Mutating a nanobody against a Geomicrobium WYL domain

A glutamate was the lone acidic residue of the site, a patch of strands offering leucine and isoleucine side chains among polar neighbours. The target was a WYL domain-containing protein from an unclassified Geomicrobium, possibly just one domain of it.

Target: MLYALRQSLEKRRRVQIIYQAKSGKLTQRDVTVYRLNDVDVIVWCHMKGAVRTLKQTNILAVEDTRSSTS

Starting nanobody: QVQLQESGGGLVQAGGSLRLSCAASGQTDSIAYAGWFRQAPGKEREFVALIRWSGLRPYYADSVQGRFTISRDNAETTVYLQMNSLKPEDTAVYYCAAAAVDPSRSSPSETYWGQGTQVTVSS

Predicted structure:
Amino acid sequence: MLYALRQSLEKRRRVQIIYQAKSGKLTQRDVTVYRLNDVDVIVWCHMKGAVRTLKQTNILAVEDTRSSTS
Amino acid sequence: QVQLQESGGGLVQAGGSLRLSCAASGQTDSIAYAGWFRQAPGKEREFVALIRWSGLRPYYADSVQGRFTISRDNAETTVYLQMNSLKPEDTAVYYCAAAAVDPSRSSPSETYWGQGTQVTVSS
Repeated sequence: MLYALRQSLEKRRRVQIIYQAKSGKLTQRDVTVYRLNDVDVIVWCHMKGAVRTLKQTNILAVEDTRSSTS
Repeated sequence: QVQLQESGGGLVQAGGSLRLSCAASGQTDSIAYAGWFRQAPGKEREFVALIRWSGLRPYYADSVQGRFTISRDNAETTVYLQMNSLKPEDTAVYYCAAAAVDPSRSSPSETYWGQGTQVTVSS
């Protein structure tokens, strides 16, 4: 998980995340990581066109859209 | 509408194994992800495992990595959680969850939860 977030940050790769919102809902978001710190991830949310701050503990899954090949 | 029904919980000694099942019914073609969460008394609900409905890639919490395996039969709408090397701290109510995404919308539409199944691990 952290490896994929770091790859997004370093290589400006677009990734899909599954994020558990405060309501308990599971959301799918298409983002590029802008900044990582110990507790937060600052991302560009491509579907919303906005910067968002996400809690790392609420990120349940990270998939690189380019990693589906071989 | 998606309905989720868990089964397979029970009492087991430490070091033992259990397999949980979550049968999904209704409009299951809308499911994008399914998984397991757990809640012990006096604690917040904790993520356990998640599996992508297509492609079947699994994800695990650090506390269960290497001991638990989530799987799904592609031909069926049942999600399994194989729990090995169980510890007393795994004692909790385990909930199945499914996230459904409507392709006609720009945001997720629904999250569905099961009623929960008790897992008790004795020392």

Every structure, and every gain, loss or tie described here, was computed rather than measured. Numbering runs sequentially along each chain, not by an antibody scheme.

At the start, binder Tyr33 and Leu50 lay against target Ile18, and framework residues Phe37 and Phe47 against target Leu60. The binder's CDR2 loop met target Glu63, while CDR3 ran beside target Leu26. All mutations were in the binder, each mutant being built on the baseline, the best design up to that point.

1. S54R/Y59F/A99L. In CDR2, Ser54 had no steady contact, while Tyr59 packed against target Ala61 and Glu63 and hydrogen-bonded to Glu63 and the Val62 backbone. Ala99 in CDR3 touched target Leu26. The predicted effect was much stronger binding, and this became the baseline. The pose shifted: Phe59 kept the packing without the hydrogen bonds, Leu99 reached both Ile18 and Leu26, and Arg54 found no partner. Better hydrophobic filling was a plausible cause, though no mutation was isolated.

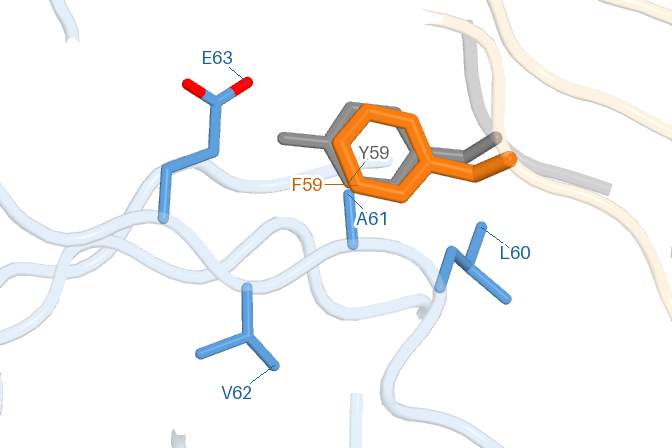
Y59F beside target Leu60, Ala61, Val62 and Glu63, with the old side chain gray, the new one orange and target residues blue. Only one of the repeated predictions is pictured each time, with dashes for its possible hydrogen bonds; only those that persist from model to model count as bonds in the text.

2. L50E/R54Q. In CDR2, Leu50 rested on target Ile18, and Arg54 had no lasting contact. Relative to the baseline, predicted binding deteriorated sharply. No reliable pose emerged. A carboxylate would be costly to bury against isoleucine, which made L50E the likelier, though unproven, cause.

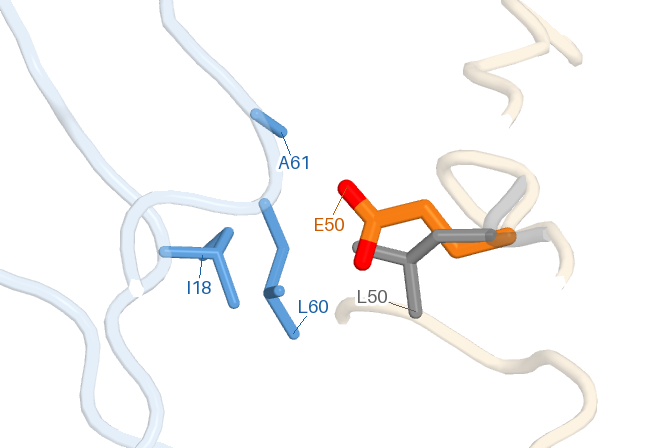
L50E laid onto the earlier design's pose, near target Ile18, Leu60 and Ala61.

3. Y33F/L50F. Tyr33 in CDR1 shared target Ile18 with Leu50 and now also hydrogen-bonded to target Glu63. This mutant's modelled engagement with the target faded a great deal. It could not be placed with confidence. The missing hydroxyl, crowding by a ring at position 50, or both could have been responsible.

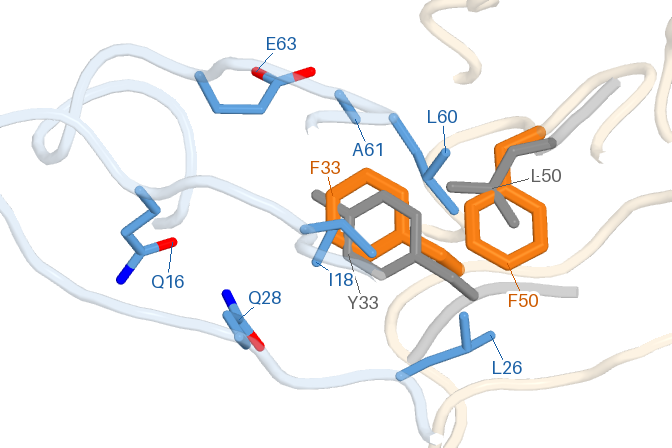
Y33F/L50F with target residues including Gln16, Ile18, Leu60 and Glu63.

4. L99G. Leu99 spanned target Ile18 and Leu26. Glycine was predicted to render the binder far less potent than the baseline. The pose became uncertain, probably because removing the side chain emptied a hydrophobic space and loosened CDR3.

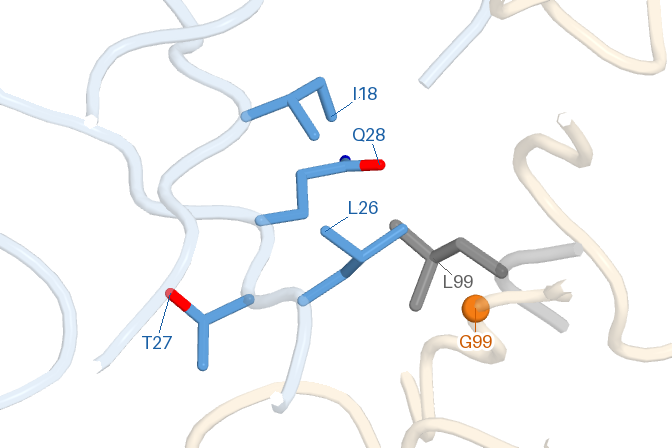
L99G near target Ile18, Leu26, Thr27 and Gln28.

5. A97L. Ala97, at the base of CDR3, made no steady contact. The computed effect was weaker binding. Leu97 reached target Leu26, but binder Thr111 lost its packing on that residue, suggesting that the added bulk displaced an existing contact.

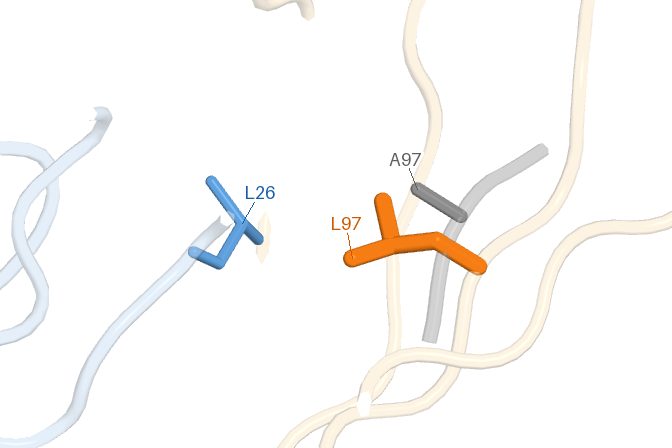
A97L beside target Leu26.

6. R52N. Arg52 in CDR2 formed a salt bridge with target Glu63. Predicted binding improved, and the mutant became the baseline. Asn52 hydrogen-bonded to Glu63, while binder Arg57 also lost its salt bridge there. A compact amide may have fitted better than a second long cation, but the contacts alone did not explain the gain.

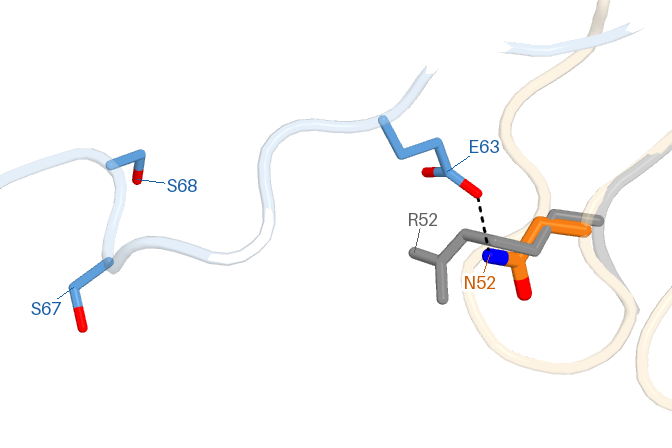
R52N with target Glu63, Ser67 and Ser68.

7. L99E. Leu99 still lay against target Ile18 and Leu26. The mutant's predicted engagement fell away steeply. No dependable pose was found. Glutamate offered comparable bulk but put a charge between nonpolar side chains, so this position appeared to need hydrophobicity as well as size.

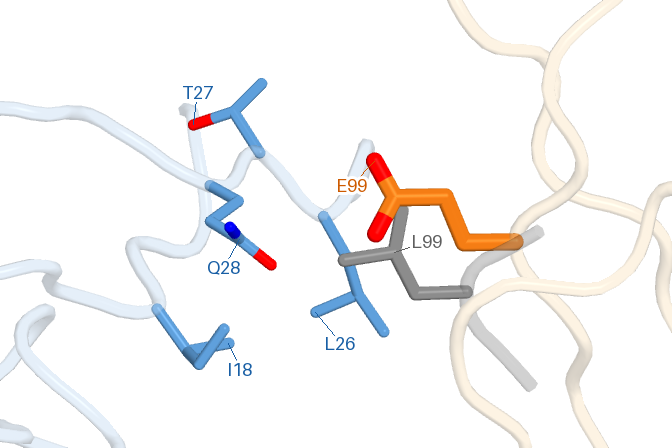
L99E near target Ile18, Leu26, Thr27 and Gln28.

8. Y33L/R57H/T111A. Tyr33 contacted target Ile18 and Glu63, and Arg57 in CDR2 only grazed Val62 and Glu63. Thr111 in CDR3 packed on target Leu26 and hydrogen-bonded to its backbone. In the model, these mutations left the binder much less potent. Its placement was unresolved. Losing the tyrosine and threonine side chains could have weakened both ends of the interface, but their shares could not be separated.

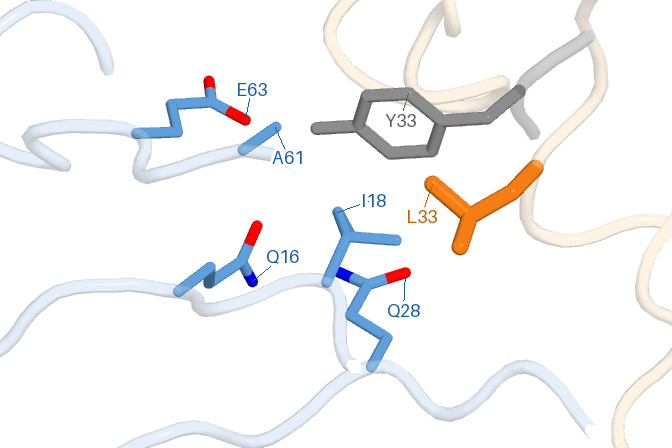
Y33L with target residues including Gln16, Ile18 and Glu63.

9. F59I. Phe59 covered target Ala61, Val62 and Glu63. The expected effect was far weaker binding. The model gave no trustworthy pose. Hydrophobicity alone seemed insufficient: a flat ring could probably cover this stretch of strand in a way that short, branched isoleucine could not.

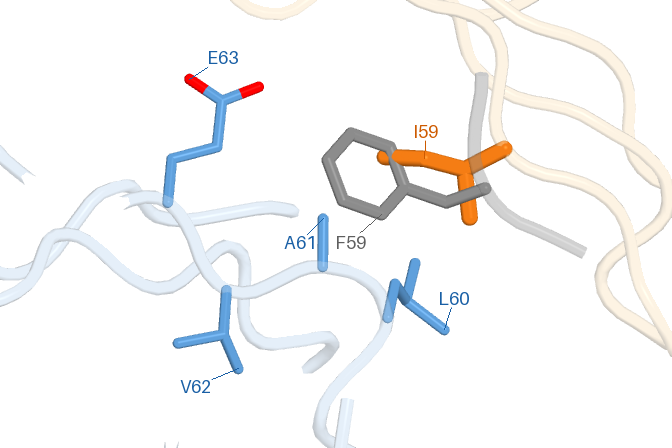
F59I beside target Leu60, Ala61, Val62 and Glu63.

10. R57K/F59L/L99V. Arg57 brushed target Val62 and Glu63, Phe59 covered Ala61 through Glu63, and Leu99 joined Ile18 to Leu26. Against the baseline, computed binding deteriorated severely. No convincing pose remained. Each swap looked conservative, yet together they removed the ring and shortened a hydrophobic anchor, which may have left too little packing.

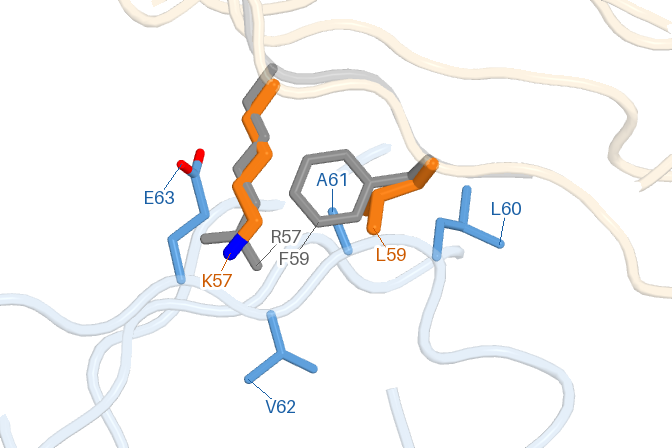
F59L and R57K laid onto the earlier design's pose, near target Leu60, Ala61, Val62 and Glu63.

11. G55S/S109D. Gly55 in CDR2 had no steady contact, and Ser109 in CDR3 skimmed target Leu26 and Thr27. Modelled engagement intensified, and this became the baseline. Asp109 packed on Thr27 and hydrogen-bonded to the target's Gln28 backbone, while Ser55 lightly touched Glu63. Binder Arg57 regained its Glu63 salt bridge, binder Val101 met Gln28, and binder Arg105 met target Met47. Both loops seemed better seated, though neither mutation could be credited alone.

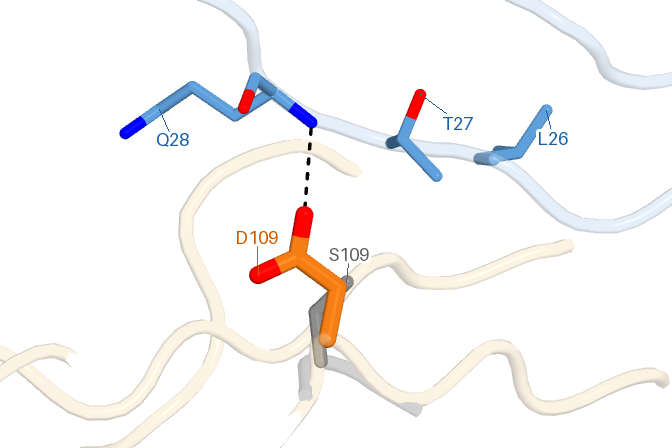
S109D beside target Leu26, Thr27 and Gln28.

12. P103R. Pro103 in CDR3 had no steady partner on the target. Arginine was expected to leave the binder about equally potent, so the baseline stayed. Arg103 found no partner either, consistent with a position outside the interface.

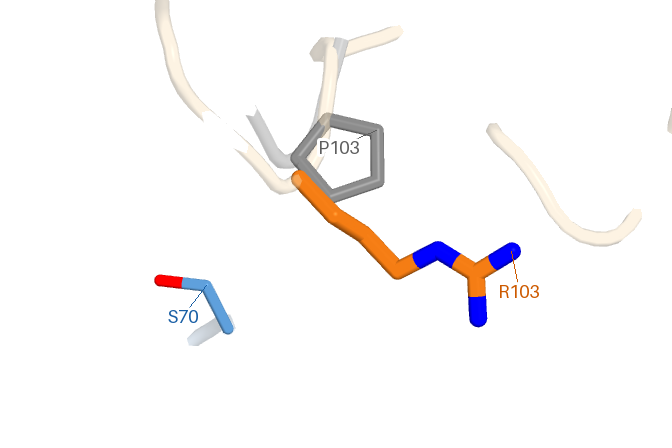
P103R with target Ser70.

13. S55V/R57T/D109L. Ser55 grazed target Glu63, Arg57 formed a salt bridge with it, and Asp109 held target Thr27 and the Gln28 backbone. The predicted effect was much weaker binding. Val55 and Thr57 only brushed target Ser67 and Glu63, respectively, and Leu109 packed on Gln28 without the hydrogen bond. Binder Val101 and Arg105 lost their packing, and Thr111 its backbone bond. New packing by binder Tyr33 and Asn52 on Glu63 apparently could not offset these losses.

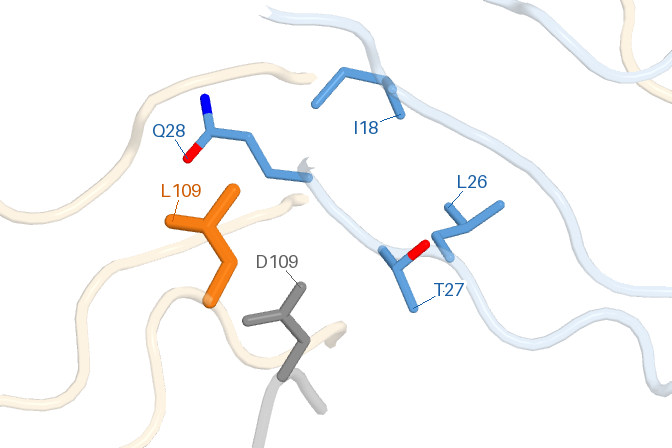
D109L near target Ile18, Leu26, Thr27 and Gln28.

14. R105K/T111M. Arg105 lay against target Met47, while Thr111 packed on target Leu26 and bonded to its backbone. Relative to the baseline, predicted binding deteriorated greatly. Lys105 scarcely reached Met47, Met111 kept the packing but not the hydrogen bond, and binder Val101 lost target Gln28. Together the mutations probably loosened CDR3.

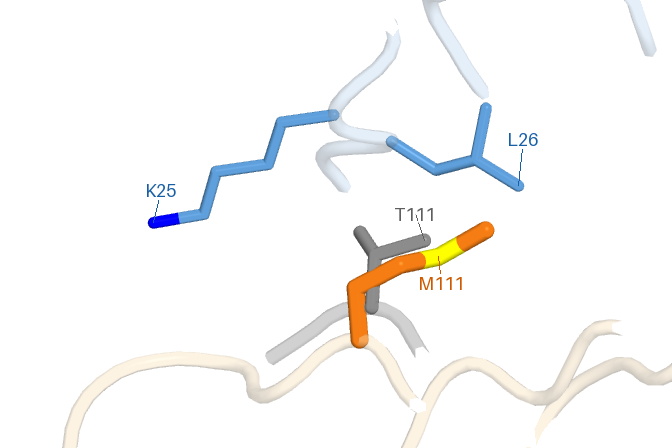
T111M beside target Lys25 and Leu26.

15. S30R/S104Y. Neither Ser30 in CDR1 nor Ser104 in CDR3 had a steady target contact. Computed engagement remained about the same, and the baseline was kept. The larger side chains also made no lasting contact, presumably because they faced solvent.

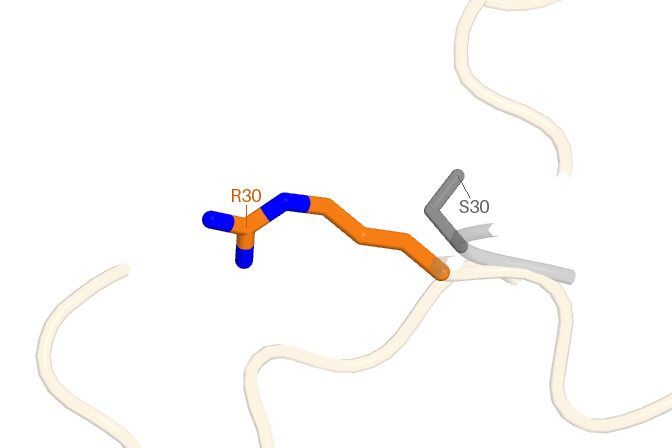
S30R, with no target residue close enough to be drawn.

16. S106R. Ser106 in CDR3 had no regular contact with the target. Arginine was predicted to leave the binder roughly as potent as the baseline, which was retained. Arg106 likewise engaged nothing, so its charge apparently had no partner within reach.

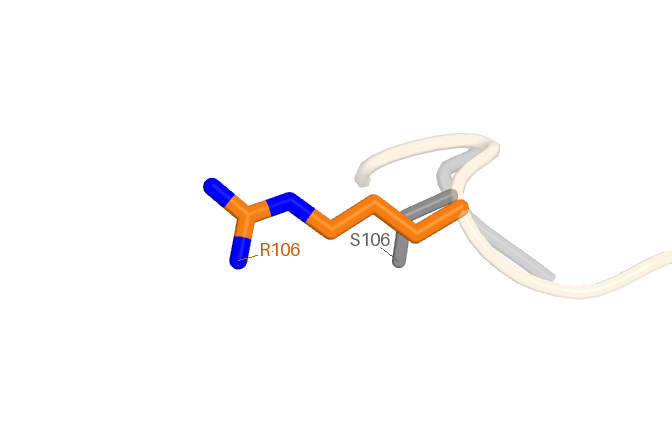
S106R, with no target residue near enough to be shown.

The best design overall was mutant 11, carrying R52N/S54R/G55S/Y59F/A99L/S109D. It had a confidently modelled interface and was predicted to bind far better than the starting nanobody.

Final nanobody: QVQLQESGGGLVQAGGSLRLSCAASGQTDSIAYAGWFRQAPGKEREFVALINWRSLRPFYADSVQGRFTISRDNAETTVYLQMNSLKPEDTAVYYCAALAVDPSRSSPDETYWGQGTQVTVSS

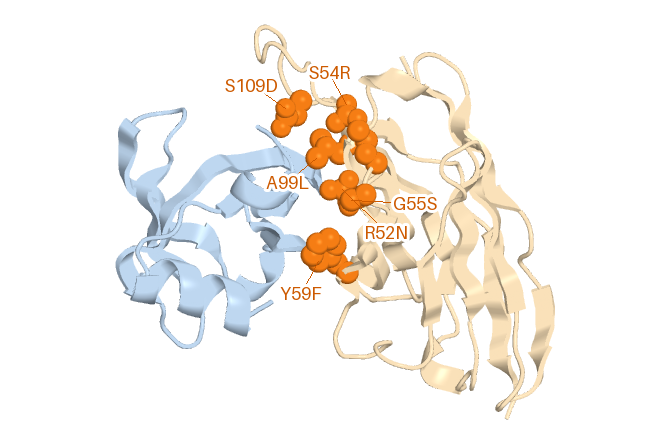
The whole final complex, with the target pale blue, the binder pale orange and side chains that differ from the start as orange spheres.

The predictions favored a hydrophobic centre over target Ile18, Leu26 and Leu60, supplied by binder Leu99, Leu50, Tyr33, Phe37 and Phe47, although the last two were never varied. The clearest preferences were for a leucine-sized nonpolar side chain at binder position 99 and an aromatic ring at 59, over target Ala61.

Around that centre they favored polar partners. Target Glu63 took hydrogen bonds from binder Asn52 and Tyr33, the latter also reaching target Gln16, and a salt bridge from binder Arg57. Binder Asp109 and Thr111 held the target backbone at Gln28 and Leu26, supported by Val101 on Gln28 and Arg105 on Met47. Apart from Asn52, the evidence for these came from combined mutations or modelled contacts alone.

The predictions argued against charge or a cavity in the hydrophobic centre, aliphatic replacements at 59, extra bulk at 97, and nonpolar residues at 109 and 111. Larger side chains at binder positions 30, 103, 104 and 106 brought no clear predicted benefit.